Scientist: A loop phenylalanine beside an aspartate marks the site on this target, a bacterial Phage-Barnase-EndoU-ColicinE5/D-RelE like nuclease 3 domain-containing protein. The binder is an antibody Fv, numbered sequentially along each chain.

The target sequence is MAKVSDRYGNQIEITDERWNHIITGHPELKDFHEEVLETIKKGRRRQDTIDDKKYKYIKDFANLPLGYTHLVVVVKLIKNKFVLTAYGIER

The starting antibody is VH: QVQLVQSGAEVKKPGSSVKVSCKASGGTFSNYEIIWVRQAPGQGLEWMGRILPKKGNTNYAQKFQGRVTITADKSTTTAYMELSSLRSEDTAVYYCARDVRTKTSLRAADWGQGTLVTVSS VL: DIQMTQSPSTLSASVGDRVTITCRASQSIRKYVAWYQQKPGKAPKLLIYKASTLQSGVPSRFSGSGSGTEFTLTISSLQPDDFATYYCQQVYSRPLTFGQGTKLEIK

The two are predicted to dock like this:
Amino acid sequence: MAKVSDRYGNQIEITDERWNHIITGHPELKDFHEEVLETIKKGRRRQDTIDDKKYKYIKDFANLPLGYTHLVVVVKLIKNKFVLTAYGIER
Amino acid sequence: QVQLVQSGAEVKKPGSSVKVSCKASGGTFSNYEIIWVRQAPGQGLEWMGRILPKKGNTNYAQKFQGRVTITADKSTTTAYMELSSLRSEDTAVYYCARDVRTKTSLRAADWGQGTLVTVSS
Amino acid sequence: DIQMTQSPSTLSASVGDRVTITCRASQSIRKYVAWYQQKPGKAPKLLIYKASTLQSGVPSRFSGSGSGTEFTLTISSLQPDDFATYYCQQVYSRPLTFGQGTKLEIK
């Protein structure tokens, strides 16, 4: 279980079960848990255009796998604030 | 083996622009990052920005945002750094380097020879 | 931006000495630090990456250690060729900032 605060005062959690789900779908991210937390803490945030409780946090990192340059962390900001998923992009 | 060869030294007047080239040879140009680092006389190294030649995406240090433009030409395997509105404190040696990305860590293993840019009136 | 602070700024030492240069990051950068050597008039030369991995062709008297916010570069037995300026660089997130440098001089 990990918790991190974003720049907007939200305390967002990643359970061990949720993390295992993320790395099952994105096994290349298994060693990048800290970077996922940092993306929430310091990344730029965008609200989803369809689900207004869903947000994407985006941050660059120099050492991501598969040529990725940024991580995207998708968060649900409802009563219980939590990470839905995370993935890399090359920008 | 990658080699980075930069354009020659330049003397510029305040207010003008300079464009330094960095030609890469001996490897794929578009599959890694090219960074630019400068060093004023007697001073340390200062990261200016990078380009990802595959997509043309750039990032600049905030200090240089608005004055620096980094570009790449894949057909000639050449990166360029242009710095505008030059002032005397821009006098420095300008380096390009290749940031090698692996599973373990990013690192600047290959450096150009440097280009001295002197800004004086 | 992540600040990198090196110490000492200047170090005087003799051939055969063991020397240690330190670098502190303003936030955790895990092991994402590189070390460079630079001689006057020359481009920097990569010595160490990911805190402790020696670049190919670099003599084994160079070593690196640390994680989080504190990092060291050690030269186990100083040679005449080692008098130069040394820089750490964080490679965790952009901008990829350098320390201010440590000049290693002959005593």
């Amino acid at each position: 279980m990990a918790k991190v605060s974003d720049r907007y005062g939200n305390q967002i959690e990643i359970t061990d079960e949720r993390w295992n789900h993320i790395i099952t779908g994105h096994p290349e991210l298994k060693d990048f848990h800290e970077e996922v937390l940092e993306t929430i803490k310091k990344g730029r945030r965008r609200q989803d255009t369809i689900d207004d409780k869903k947000y994407k946090y985006i941050k660059d990192f120099a050492n991501l796998p598969l040529g990725y340059t940024h991580l995207v962390v998708v968060v649900k900001l409802i009563k219980n604030k939590f990470v839905l998923t995370a993935y890399g992009i090359e920008r | 083996q990658v080699q980075l060869v930069q354009s020659g030294a330049e003397v510029k007047k305040p207010g003008s622009s300079v464009k330094v080239s960095c030609k890469a040879s001996g490897g794929t140009f578009s599959n890694y990052e090219i960074i630019w680092v400068r060093q004023a006389p007697g001073q340390g190294l200062e990261w200016m920005g990078r380009i990802l030649p595959k997509k043309g995406n750039t990032n600049y240090a905030q200090k240089f945002q608005g004055r620096v433009t980094i570009t790449a030409d894949k057909s000639t395997t050449t990166a360029y750094m242009e710095l505008s509105s030059l002032r005397s404190e821009d006098t420095a040696v300008y380096y390009c380097a290749r940031d090698v990305r692996t599973k373990t860590s990013l690192r600047a293993a290959d450096w150009g020879q440097g280009t001295l840019v002197t800004v004086s009136s | 931006d992540i600040q990198m602070t090196q110490s000492p700024s200047t170090l005087s030492a003799s051939v055969g000495d063991r020397v240690t240069i330190t670098c502190r990051a303003s936030q955790s950068i895990r092991k994402y630090v590189a070390w460079y050597q630079q001689k006057p008039g020359k481009a920097p030369k990569l010595l160490i990456y990911k805190a402790s991995t020696l670049q190919s062709g670099v003599p084994s008297r160079f070593s690196g250690s640390g994680s989080g916010t504190e990092f060291t570069l050690t030269i186990s037995s100083l040679q005449p060729d080692d008098f130069a300026t040394y820089y750490c660089q964080q490679v965790y997130s952009r901008p990829l900032t350098f320390g201010q440098g440590t000049k290693l001089e002959i005593k």

How do they meet?

Colleague: Light Tyr92 rests against that phenylalanine, target Phe61. Light Arg30, light Arg94 and heavy Lys54 form salt bridges with target Glu35, Asp60 and Glu90, respectively. These structures and all effects on binding are computed guesses, presumably reasonable but unmeasured.

Scientist: What does asparagine in place of light Arg94 do?

Colleague: It is predicted to be harmless, with no real gain, so the starting design remains the baseline, our best so far. Asparagine keeps the backbone hydrogen bond to target Asp60 and replaces the salt bridge with a hydrogen bond, which may compensate. Heavy Leu52 also loses contact with target Glu90.

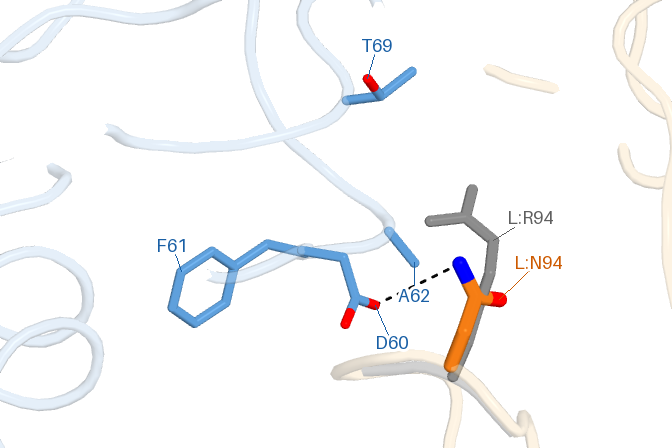
Asparagine (orange) in place of light Arg94 (gray), with target Asp60, Phe61, Ala62 and Thr69 (blue). Each close-up shows one of several predicted models, with close polar atoms joined by dashes; the text follows the consensus of the predictions, so the two can differ.

Scientist: And tyrosine in place of heavy Glu33, with aspartate in place of heavy Lys55?

Colleague: Predicted affinity decreases sharply, and the mutant cannot be placed reliably on the target. Glu33 only grazes target Thr69, while Lys55 lies against target Glu90. Aspartate could repel that glutamate, but either swap may be responsible.

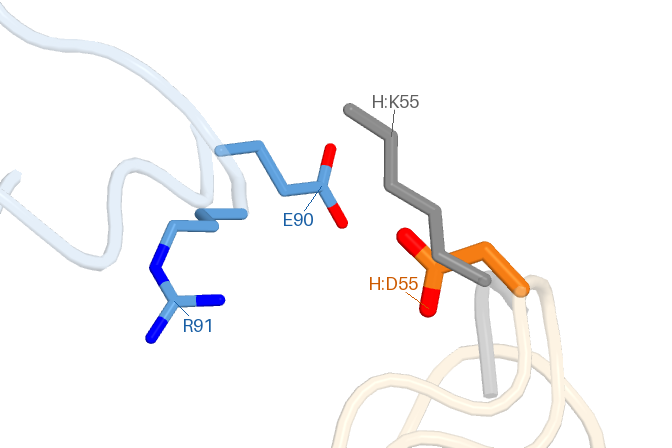
Aspartate in place of heavy Lys55, overlaid on the baseline pose near target Glu90 and Arg91.

Scientist: What about threonine in place of light Val91?

Colleague: This mutant outperforms the baseline in silico and replaces it. Both residues merely brush target Ala62 and Asn63. Nearby in CDR-L3, however, light Tyr92 gains packing against target Asn63, and light Arg94 gains a hydrogen bond to the backbone of target Phe61. Threonine, similar in shape but polar, may help settle the loop.

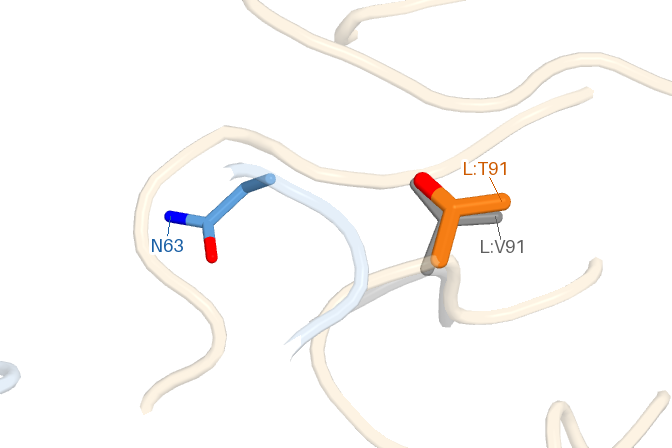
Threonine in place of light Val91, beside target Asn63.

Scientist: How does leucine in place of heavy Arg50 fare?

Colleague: It is predicted to be very harmful, leaving no dependable binding arrangement. The arginine makes only glancing contact with target Asp60, His70 and Arg91, which doesn't explain so large a loss.

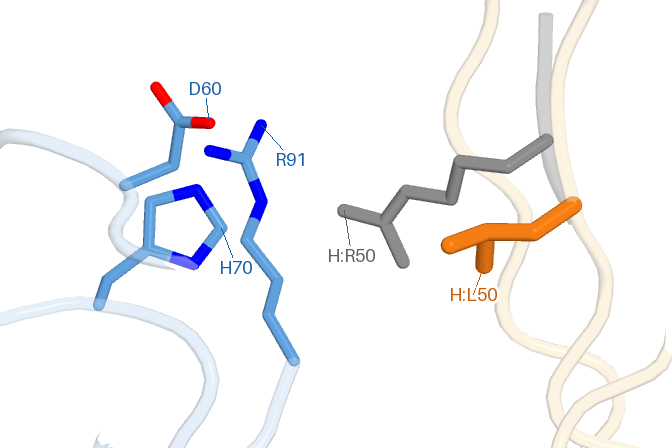
Leucine in place of heavy Arg50, with target Asp60, His70 and Arg91.

Scientist: And asparagine in place of light Tyr92?

Colleague: The mutant underperforms badly in silico, and its position on the target is uncertain. Tyrosine lies against target Glu35, Phe61 and Asn63, hydrogen-bonds to Glu35, and pairs its backbone with that of target Ala62. Asparagine is probably too small to cover the same surface.

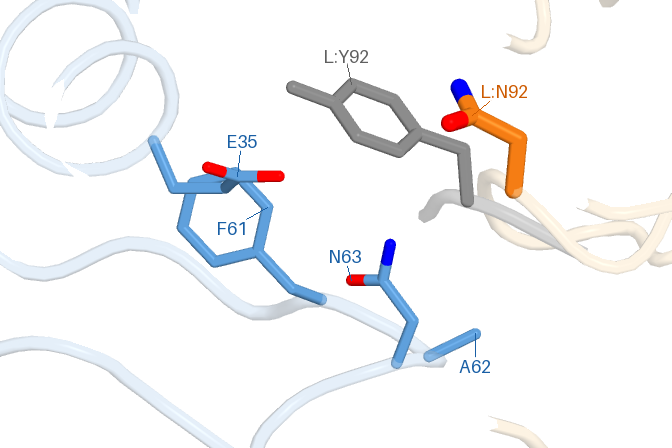
Asparagine in place of light Tyr92, with target Glu35, Phe61, Ala62 and Asn63.

Scientist: What happens with tyrosine in place of heavy Lys55?

Colleague: Predicted affinity decreases greatly, and no convincing complex emerges. Lysine's flexible, positive side chain presumably suits its neighbor, target Glu90, better than a bulky neutral ring does.

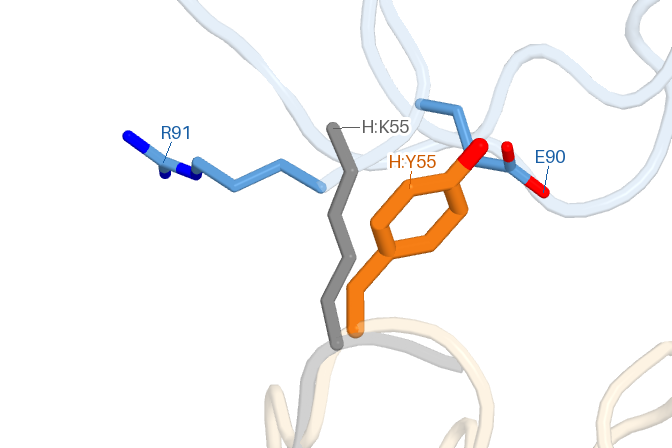
Tyrosine in place of heavy Lys55, overlaid on the baseline pose near target Glu90 and Arg91.

Scientist: What about histidine in place of both light Tyr32 and light Arg94?

Colleague: Together they are predicted to be very harmful, with no trustworthy pose. In the baseline, Tyr32 leans on target Asn63, while Arg94 grips target Asp60 and bonds to the backbone of Phe61. Histidine is shorter than either and mostly neutral. Since asparagine is tolerated at light position 94, lost charge alone seems an unlikely explanation, and neither swap can be singled out.

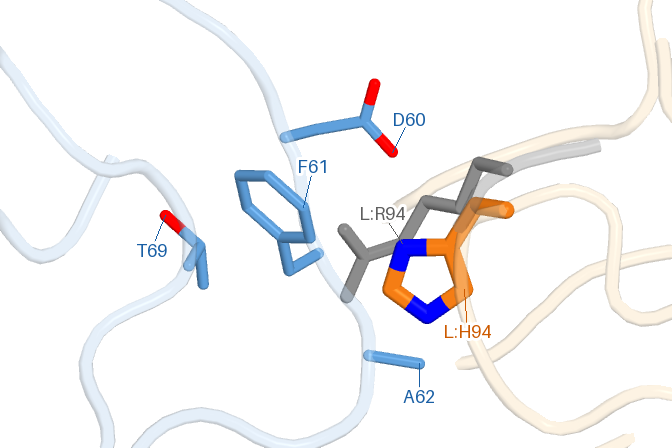
Histidine in place of light Arg94, with target Asp60, Phe61, Ala62 and Thr69.

Scientist: And lysine in place of heavy Arg50, with valine in place of light Tyr92?

Colleague: In silico, the pair underperforms by a wide margin and finds no reliable fit. Lysine keeps the charge of the lightly touching arginine, whereas valine lacks the ring and hydroxyl that tyrosine offers target Phe61 and Glu35. That makes valine a suspect, though lysine is not cleared.

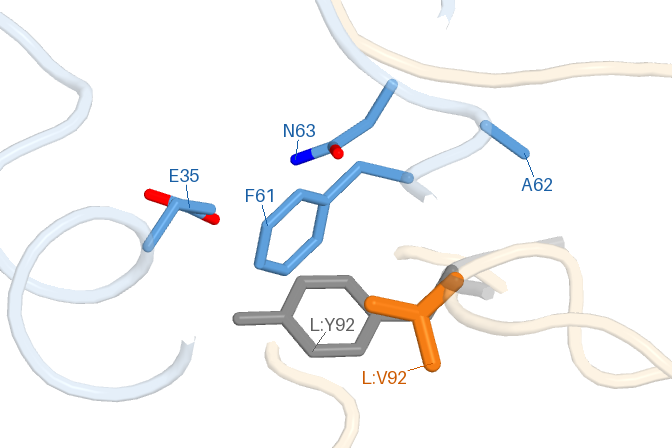
Valine in place of light Tyr92, overlaid on the baseline pose near target Glu35, Phe61, Ala62 and Asn63.

Scientist: What does glutamate in place of light Ser93 do?

Colleague: Predicted affinity increases greatly, and this mutant becomes the baseline, keeping light Thr91. Serine only skims target Lys59 through Ala62. The longer, negative glutamate reaches Lys59 and forms a salt bridge, which apparently outweighs a lost hydrogen bond between light Gln27 and target Glu38. Even a largely acidic site can offer a positive charge worth pairing.

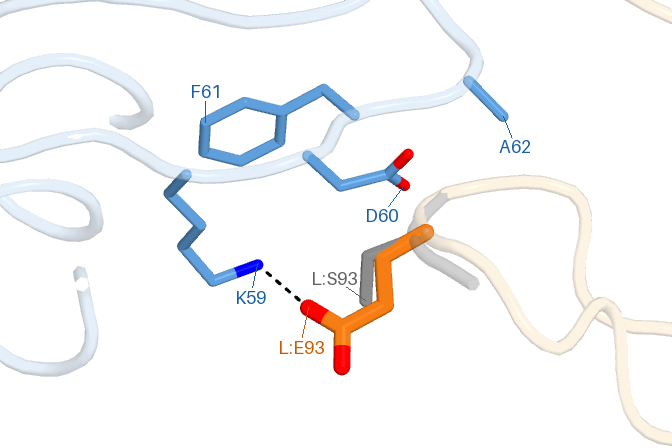
Glutamate in place of light Ser93, with target Lys59, Asp60, Phe61 and Ala62.

Scientist: How about leucine in place of heavy Lys54, with histidine in place of heavy Asn59?

Colleague: The pair is predicted to be helpful, and both swaps join the baseline. By this stage Lys54 no longer holds the target consistently, and leucine doesn't either. Histidine settles against target Asp60, where asparagine has no lasting contact. That added packing may account for the gain, but neither swap is seen alone.

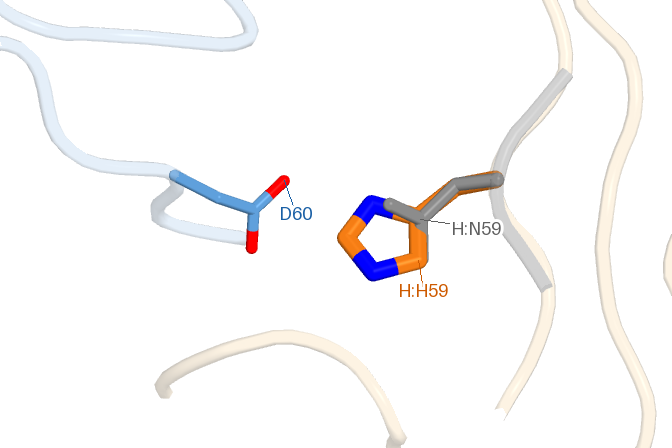
Histidine in place of heavy Asn59, beside target Asp60.

Scientist: And isoleucine in place of heavy Glu33?

Colleague: Predicted affinity decreases steeply. Locally, only a faint touch on target Thr69 disappears. Elsewhere, heavy Arg50 loses its hydrogen bond to the backbone of target Arg91, and heavy Lys55 loses its packing and salt bridge with target Glu90, although light Arg94 gains a bond to Thr69's backbone. The glutamate may hold those positive heavy-chain residues in position.

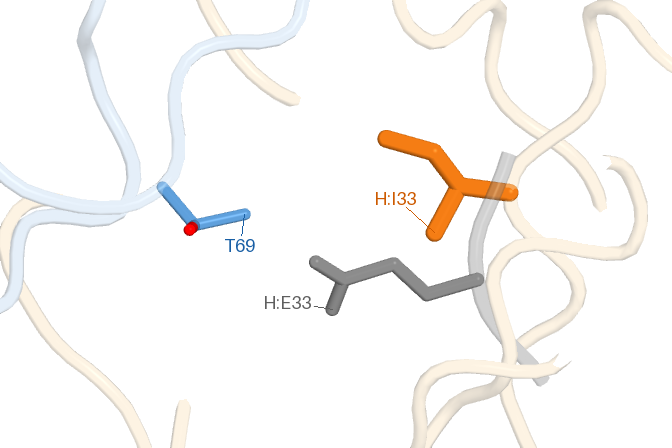
Isoleucine in place of heavy Glu33, near target Thr69.

Scientist: What happens with leucine in place of light Glu93?

Colleague: It underperforms severely in silico. Leucine touches target Asp60 but cannot form the salt bridge to target Lys59. Heavy Leu52 and Lys55 also stop packing against target Glu90, as does heavy His59 against Asp60. With serine and leucine both well behind glutamate, the negative charge probably matters.

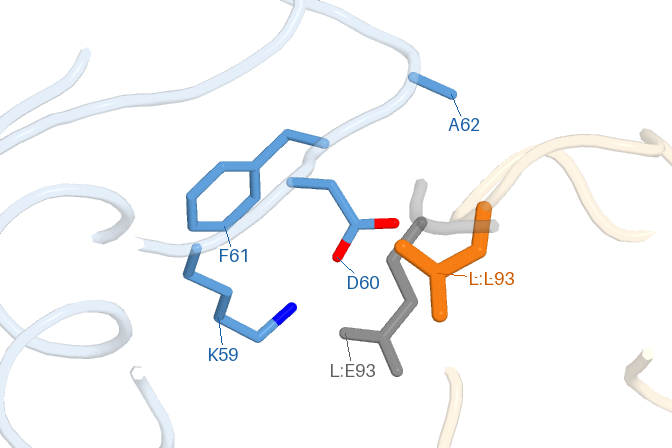
Leucine in place of light Glu93, with target Lys59, Asp60, Phe61 and Ala62.

Scientist: What about isoleucine in place of heavy Leu52, with valine back in place of light Thr91?

Colleague: The combination is predicted to be harmful. Leucine sits against target Glu90, while isoleucine, which branches nearer the backbone, hardly reaches Glu90 or Thr69. Valine makes a backbone hydrogen bond to target Asn63 that threonine lacks, yet it reverses an earlier favorable swap. Either change could contribute.

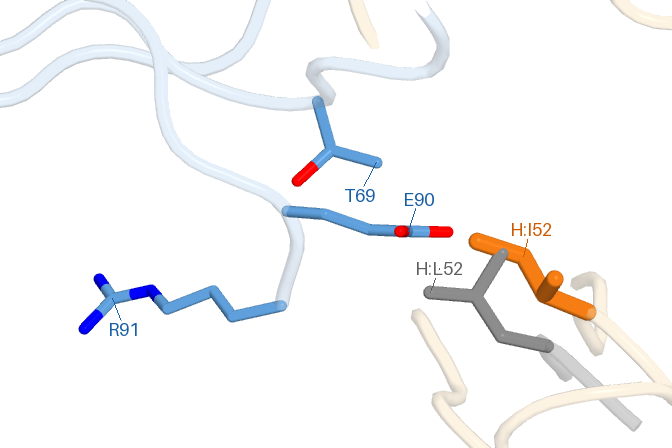
Isoleucine in place of heavy Leu52, with target Thr69, Glu90 and Arg91.

Scientist: How does glutamate in place of light Tyr92 fare?

Colleague: Predicted affinity decreases. The backbone bond to target Ala62 survives, a salt bridge to target Lys59 forms, and light Glu93 gains contact with target Asp60. But tyrosine's packing and its bond to target Glu35 vanish, and the new charge sits near target Glu38, probably repelling it. Heavy His59, light Gln27 and light Arg30 also lose contacts with target Asp60, Lys42 and Asp31, respectively.

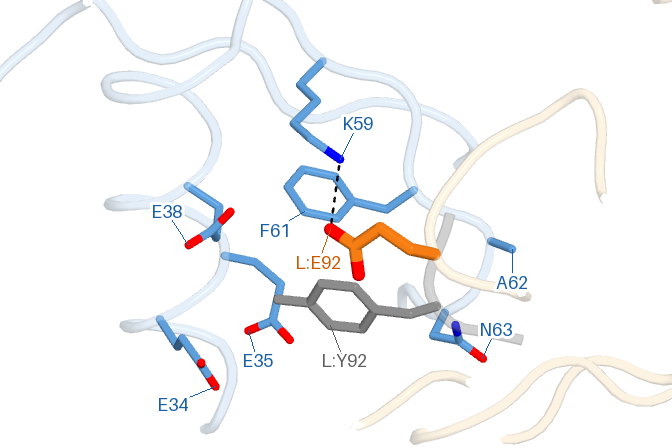
Glutamate in place of light Tyr92, with target residues including Glu35, Glu38, Lys59 and Phe61.

Scientist: And leucine in place of light Tyr92?

Colleague: That swap is predicted to be very harmful. Of tyrosine's contacts, leucine keeps only the backbone bond to target Ala62. Heavy Leu52 picks up target Thr69, but heavy His59 leaves target Asp60, and light Arg30 loses its bond to target Asp31 and its packing against Glu35. Hydrophobicity alone seems no substitute for a flat ring tipped with a hydroxyl.

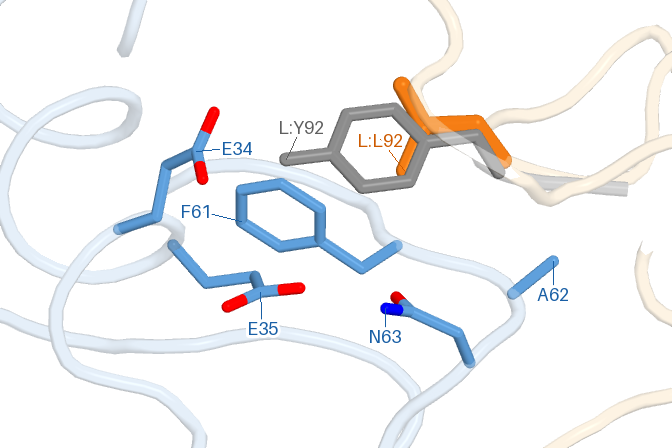
Leucine in place of light Tyr92, with target Glu34, Glu35, Phe61, Ala62 and Asn63.

Scientist: Which design comes out best overall?

Colleague: The one carrying light Thr91 and Glu93 with heavy Leu54 and His59. It far outperforms the start in silico, and its interface is predicted with confidence.

Its sequence is VH: QVQLVQSGAEVKKPGSSVKVSCKASGGTFSNYEIIWVRQAPGQGLEWMGRILPLKGNTHYAQKFQGRVTITADKSTTTAYMELSSLRSEDTAVYYCARDVRTKTSLRAADWGQGTLVTVSS VL: DIQMTQSPSTLSASVGDRVTITCRASQSIRKYVAWYQQKPGKAPKLLIYKASTLQSGVPSRFSGSGSGTEFTLTISSLQPDDFATYYCQQTYERPLTFGQGTKLEIK

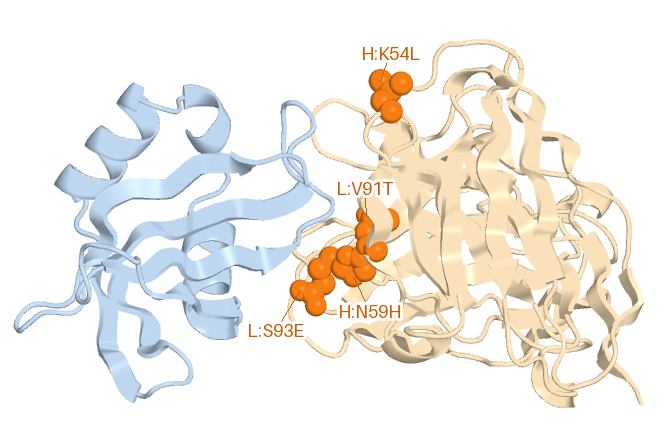
The whole final complex, with the target pale blue, the binder pale orange and side chains that differ from the start as orange spheres.

Scientist: So what does this target want from a binder?

Colleague: The predictions favor a CDR-L3 fitted along target Lys59 through Asn63. That means threonine at light 91 for apparent support, tyrosine at 92 to cover Phe61 and bond to Glu35, and glutamate at 93 to pair with Lys59. At light 94, arginine or asparagine can engage target Asp60.

Around that core, they favor positive side chains facing acids: light Arg30 at target Glu34 and Glu35, and heavy Lys55 at target Glu90. Heavy Leu52, heavy His59 and light Tyr32 add packing against target Glu90, Asp60 and Asn63, though their separate worth is unknown.

They argue against removing the ring at light 92 or the charge at light 93 or heavy 55. They also disfavor hydrophobic replacements for heavy Glu33 and Arg50, which appear to matter more than their modest target contacts suggest.